# Editing a nanobody against an eL8/eL30/eS12/Gadd45 family protein

The target is a ribosomal protein eL8/eL30/eS12/Gadd45 domain-containing protein.

Target sequence: MAPQKKTKKDANSINSKLALVMKSGKVTLGYKSTLKSLRSGKAKLIIIAGNTPPLRKSELEYYSMLSKAPIHHFSGNNIELGTACGKLFRCSTMAILDAGDSDILSDQQA

Starting nanobody sequence: QVQLVESGGGLVQAGGSLRLSCAASGLSLSIWVTAWFRRAPGKEREFVAAIDGLDGTTYYADSVKGRFTISRDHAKNTVSLQMNSLRPEDTAVYYCAALYGPAENLEEMEDKALYWGQGTRVTVSA

Structure prediction before any mutation:
Amino acid sequence: MAPQKKTKKDANSINSKLALVMKSGKVTLGYKSTLKSLRSGKAKLIIIAGNTPPLRKSELEYYSMLSKAPIHHFSGNNIELGTACGKLFRCSTMAILDAGDSDILSDQQA
Amino acid sequence: QVQLVESGGGLVQAGGSLRLSCAASGLSLSIWVTAWFRRAPGKEREFVAAIDGLDGTTYYADSVKGRFTISRDHAKNTVSLQMNSLRPEDTAVYYCAALYGPAENLEEMEDKALYWGQGTRVTVSA
């Protein structure tokens, strides 16, 4: 039997974790909806693409600081982040509201 | 109720090694950027090293690059700083911090810190 679970766990890239959140969790995609989720306290983790405009980045960081929700700077551009979320459109900003079956928000989940 | 607790400081001779540890409770270091800062006597606090909890990206100040290694343990919710080839100028109080995100340059890293530990003292004798 191939060690597929171990291989997937060892390849535990952010892209794999995002794909699972898209299947089993709750996310919001887009700048304005992400800000709304930060203001309402529902955002658990913010992800922004590497080419996010500086003004938008600064505003997101400000609200991340106030809501105490960490912000992760994705290594790829908005095309690559959109693809990581399984979408055919660009995504520059997203919020994870509920991880579902993904361990992206926890290092203690089995 | 967030706490960051540093440990592993002490006295060591130049050329020696120490391993610092930062244990977190009340937040997951797996999604935060965890950083080490230090303050030498009479100097401003400076950035030492950081690790992005999600993708493992590491950042080092030029003064410690090649000598210090930052790492983390998901299961224990800890971040460690392995300090090798220590020099007297590494003498400082070392602080662990949780940053809500990385900065574009090392000078801005401290501005991102939301939570701080109390510090652990490292003394490197000649």

All structures and binding effects here are computed predictions, not laboratory measurements.

## S30K

The starting nanobody is the first template, the best design so far on which edits are made. S30K places lysine in CDR1 (numbering is sequential along each chain), replacing a serine with no steady target contact. The predicted result is a large regression. The variant has no reliable pose, perhaps because a long, positive side chain fits poorly here.

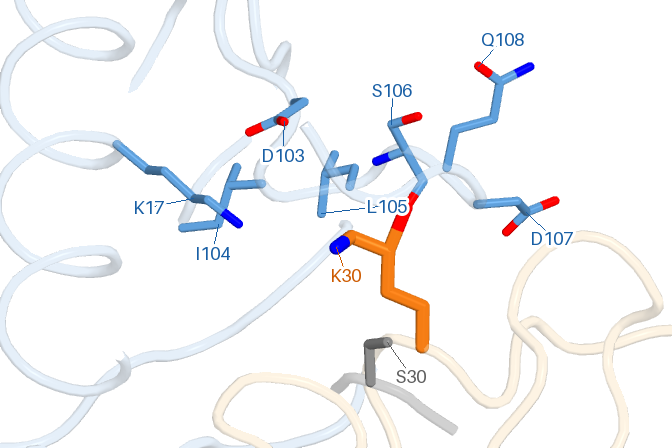
S30K near target K17 and D103 through Q108, with the old side chain gray, the new one orange and target residues blue. In every panel, a dashed line is a polar contact in that particular model; a bond that most other predictions lack is treated as absent in the text.

## L54D

In CDR2, L54D puts aspartate where leucine rests against target I14, H72 and I104. Carrying it, the binder is predicted to interact far more weakly than the template. No convincing complex emerges, probably because a charge is costly to bury in this largely hydrophobic patch.

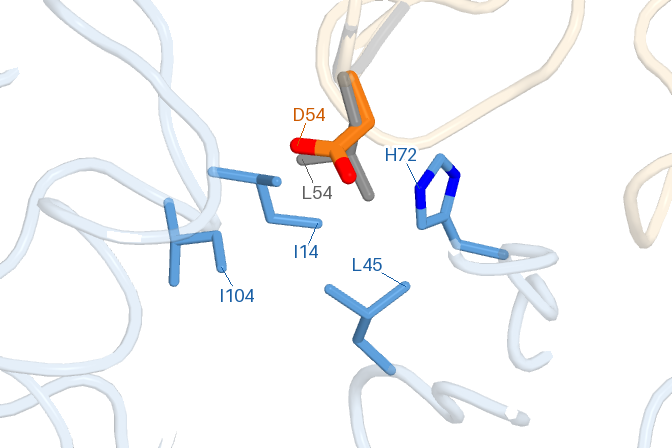
L54D laid onto the template's pose, with target I14, L45, H72 and I104.

## S30R

S30R gives arginine to the binder position whose serine lacks a steady partner. Of the two designs, the template is the better predicted binder. The loss is smaller than with lysine, though the pose is again uncertain. Both results suggest that length or positive charge is unwelcome here.

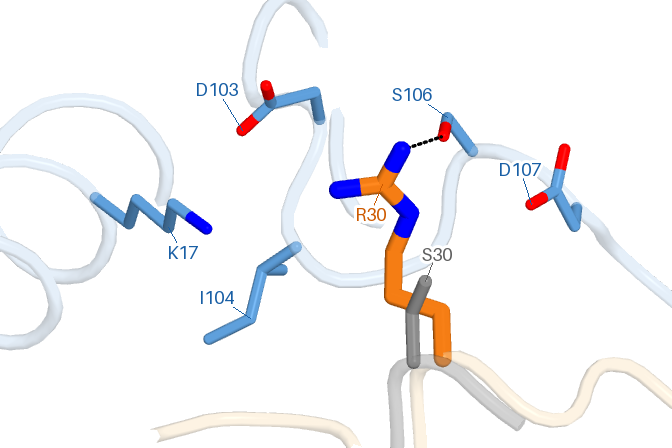
S30R near target K17, D103, I104, S106 and D107.

## I31Y

I31Y introduces tyrosine in CDR1, where isoleucine touches target P70 and L105. Computed binding falls far below the template's. The variant cannot be placed with confidence; the larger ring may crowd a site that suits a compact side chain.

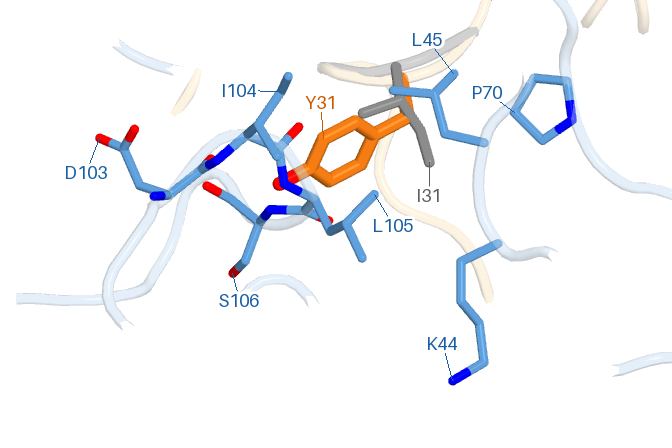
I31Y laid onto the template's pose, near target L45, P70 and L105.

## Y115V

Y115V substitutes valine for a CDR3 tyrosine that only grazes target K68. With this edit, the modelled interaction is much weaker than the template's, and no clear pose remains. So light a contact does not explain the loss, though the tyrosine might support the loop's shape.

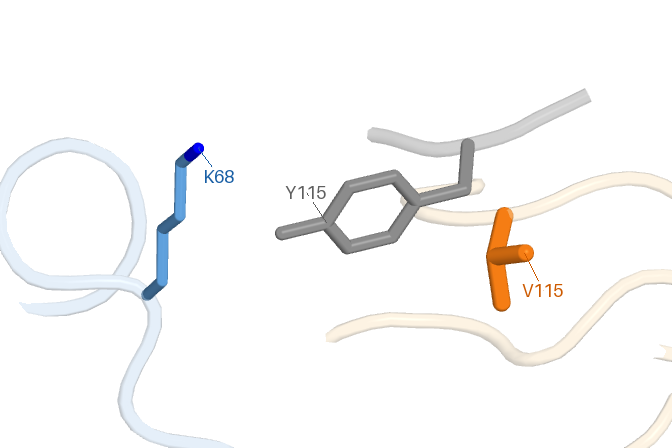
Y115V beside target K68.

## G56F

G56F adds a phenylalanine ring in CDR2, where glycine makes no lasting target contact. Between template and variant, the prediction favors the variant, which becomes the new template. The ring finds no steady partner either, but binder S28 now touches target S106. The benefit may be indirect, through a change in loop conformation.

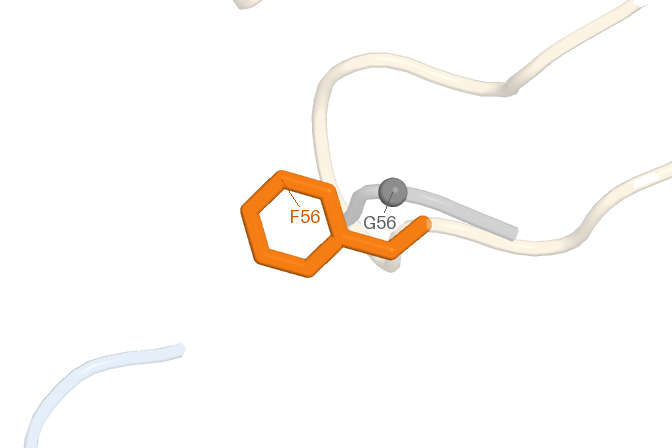
G56F, with no target residue close enough to draw.

## S28H+Y100N

This variant puts histidine at binder S28, which touches target S106, and asparagine at Y100. That CDR3 tyrosine lies against target E61 and M65 and shares a backbone-to-backbone hydrogen bond with target I71. The pair is a large predicted step back from the template, leaving no dependable pose. Lost aromatic packing is a plausible cause, but the two edits cannot be separated.

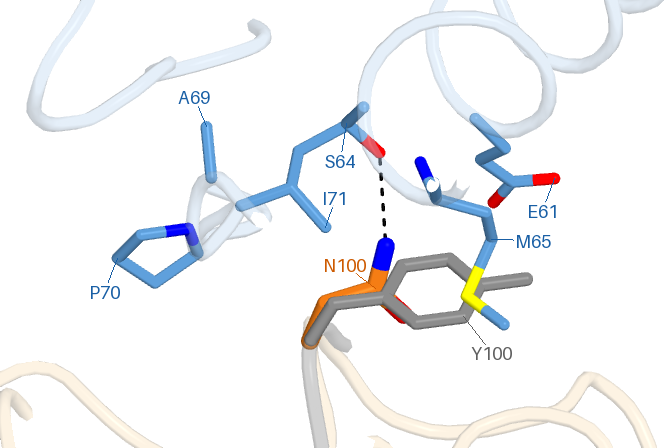
Y100N near target E61, S64, M65 and I71.

## S28T+D55Y

Threonine replaces binder S28, next to target S106, while tyrosine replaces CDR2's D55, which leans on target H72. Carrying both, the binder is expected to hold the target far less well than the template does. Its placement is unresolved. Either added branching at 28 or added bulk and lost charge at 55 could be responsible.

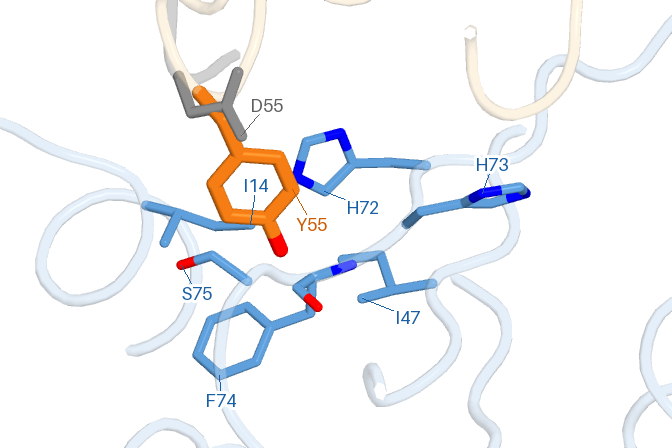
D55Y laid onto the template's pose, near target I14, I47 and H72 through S75.

## I31L

I31L exchanges isoleucine for its isomer at a binder position that now touches target L45, P70 and L105. The template is by far the better predicted binder, and the variant lacks a trustworthy pose. Since leucine and tyrosine both fare badly, the site seems to need isoleucine's shape as well as its hydrophobicity.

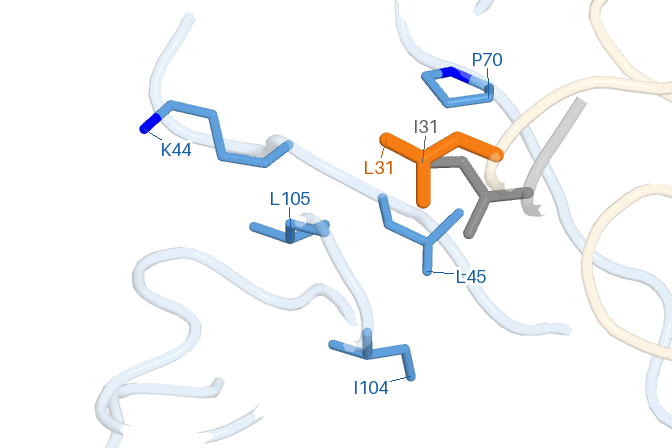
I31L among target K44, L45, P70, I104 and L105.

## D55H

D55H changes only the binder aspartate lying against target H72, this time to histidine. The prediction is a steep decline from the template, with no settled binding arrangement. Like tyrosine, histidine trades a negative charge for a ring, so a small acidic residue may suit this spot.

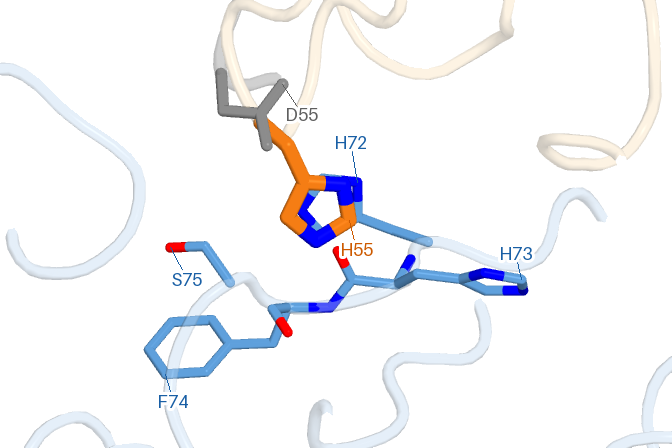
D55H laid onto the template's pose, with target H72, H73, F74 and S75.

## Y100L

Y100L puts leucine in place of the binder tyrosine that meets target E61, M65 and the I71 backbone. The resulting interaction is computed to be weaker than the template's. The binder adopts a different pose, in which L100 touches target Y63 and L66 and makes backbone hydrogen bonds to target R39 and Y63. This suggests that the aromatic ring helps anchor the original pose.

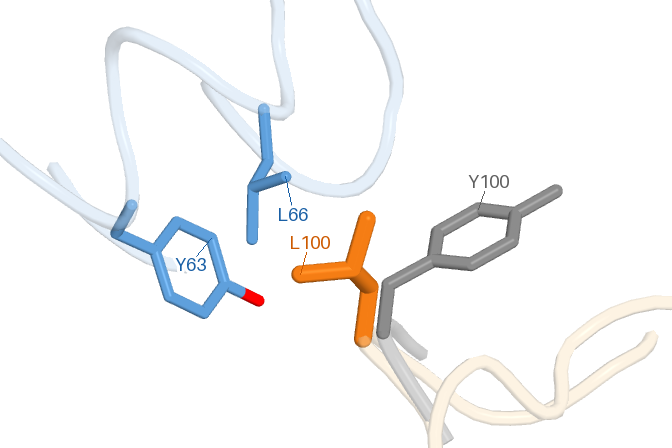
Y100L with target Y63 and L66, the template laid onto the variant's pose.

## D52Y

D52Y installs tyrosine where a CDR2 aspartate hydrogen-bonds to target H72. Of the two designs, the template has much the stronger predicted binding. No credible pose is found for the variant, whose ring is probably too long to preserve that bond.

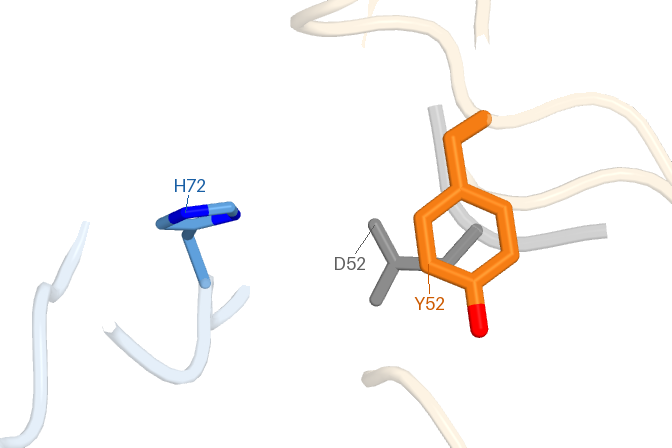
D52Y beside target H72.

## L114D

L114D brings aspartate to CDR3, where leucine sits against target M65 and K68. In the prediction, this is a major setback from the template, and the binding geometry becomes uncertain. A nearby lysine does not guarantee a salt bridge: leucine likely covers the nonpolar parts of both target side chains, which aspartate cannot do.

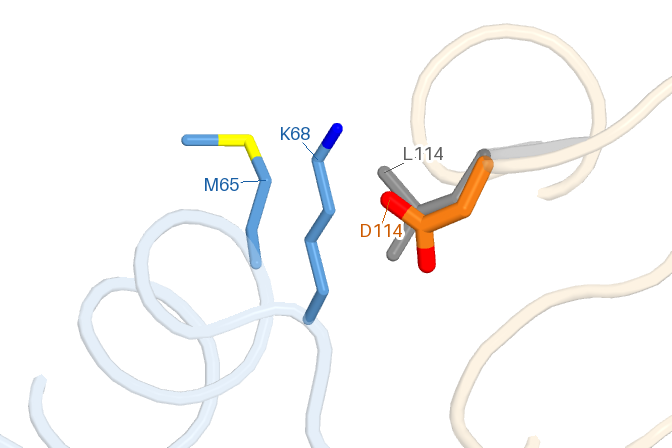
L114D laid onto the template's pose, with target M65 and K68.

## S28A+E104D

S28A removes the hydroxyl from the binder serine touching target S106, and E104D shortens the CDR3 glutamate that forms a salt bridge with target K57. With both, the modelled interaction is stronger than the template's, so they join G56F in the new template.

Binder A28 touches target D107, binder D104 keeps the salt bridge, and binder S30 gains a hydrogen bond to the backbone of target S106. CDR1 may sit better against the target's tail, although neither edit can be credited alone.

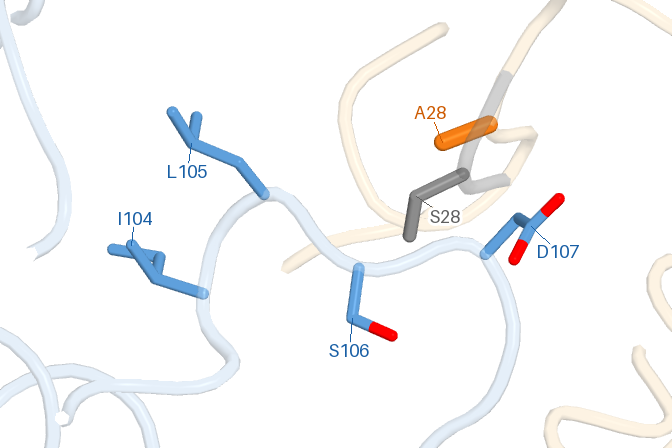
S28A near target I104, L105, S106 and D107.

## A28G+D55N

A28G removes the binder methyl group beside target D107, and D55N neutralizes the binder aspartate against target H72. The predicted comparison favors the template by a wide margin. The variant has no well-defined pose. Glycine may loosen CDR1, or position 55 may need its charge, which would fit the tyrosine and histidine results too.

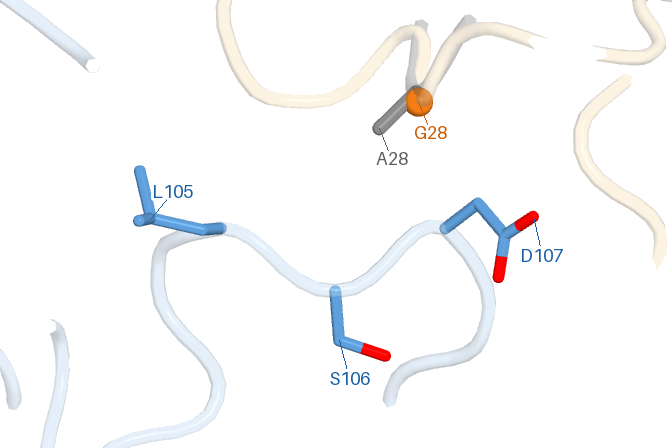
A28G laid onto the template's pose, with target L105, S106 and D107.

## G101S

G101S puts serine at a CDR3 glycine that only brushes target I71. This is a predicted improvement on the template, and the edit is kept. The serine hydrogen-bonds to target E61 and H73 and also rests against E61. Its small hydroxyl-bearing side chain appears to reach polar partners that glycine cannot.

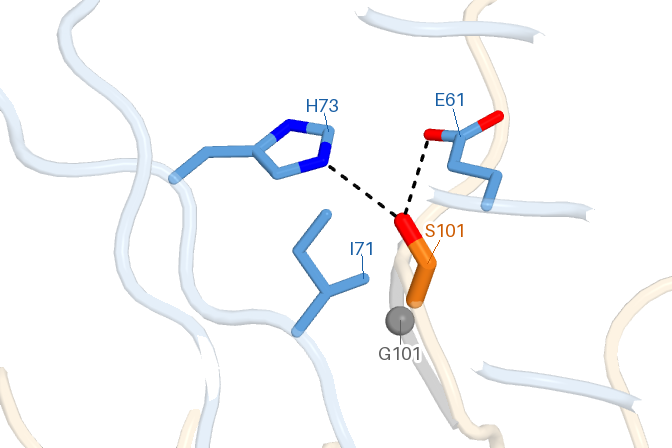
G101S with target E61, I71 and H73.

## S28A+G56F+G101S+E104D

The best design overall carries these four edits. It is predicted to bind far better than the starting nanobody, with a confidently modelled interface.

Final sequence: QVQLVESGGGLVQAGGSLRLSCAASGLALSIWVTAWFRRAPGKEREFVAAIDGLDFTTYYADSVKGRFTISRDHAKNTVSLQMNSLRPEDTAVYYCAALYSPADNLEEMEDKALYWGQGTRVTVSA

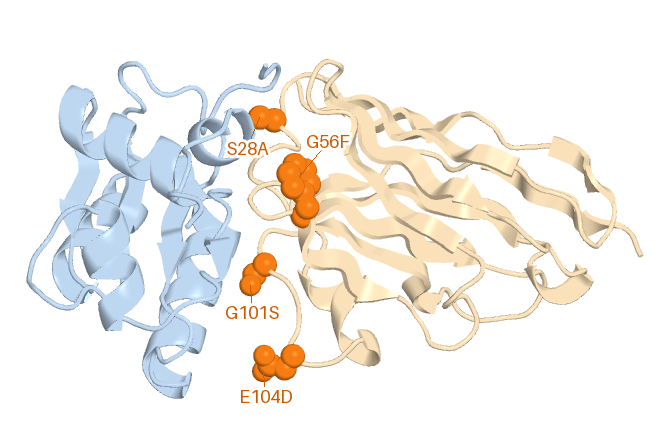
The whole final complex, with the target pale blue, the binder pale orange and side chains that differ from the start as orange spheres.

## What this target wants from a binder

The predictions favor closely fitted hydrophobic and aromatic side chains. Binder I31 meets target L45, P70 and L105, while binder L54 meets target I14, L45, H72 and I104. Binder W32, never edited, covers target K68 and P70. In CDR3, Y100 lies over target E61, S64 and M65 and pairs with the target's backbone at I71, and L114 contacts target M65 and K68.

Around these, they favor mostly short polar residues: binder D52 and D55 at target H72, binder S101 at target E61 and H73, and binder S30 at target S106 and Q109. Binder D104 and K112 form salt bridges with target K57 and E61, respectively. Alanine at binder position 28 is favored together with D104, and binder F56 and Y115 are preferred despite little or no direct contact.

The predictions argue against aspartate at binder positions 54 and 114, long positive side chains at 30, rings at 52 and 55, and loss of the tyrosine at 100. Even a conservative edit can be costly, as leucine at 31 shows.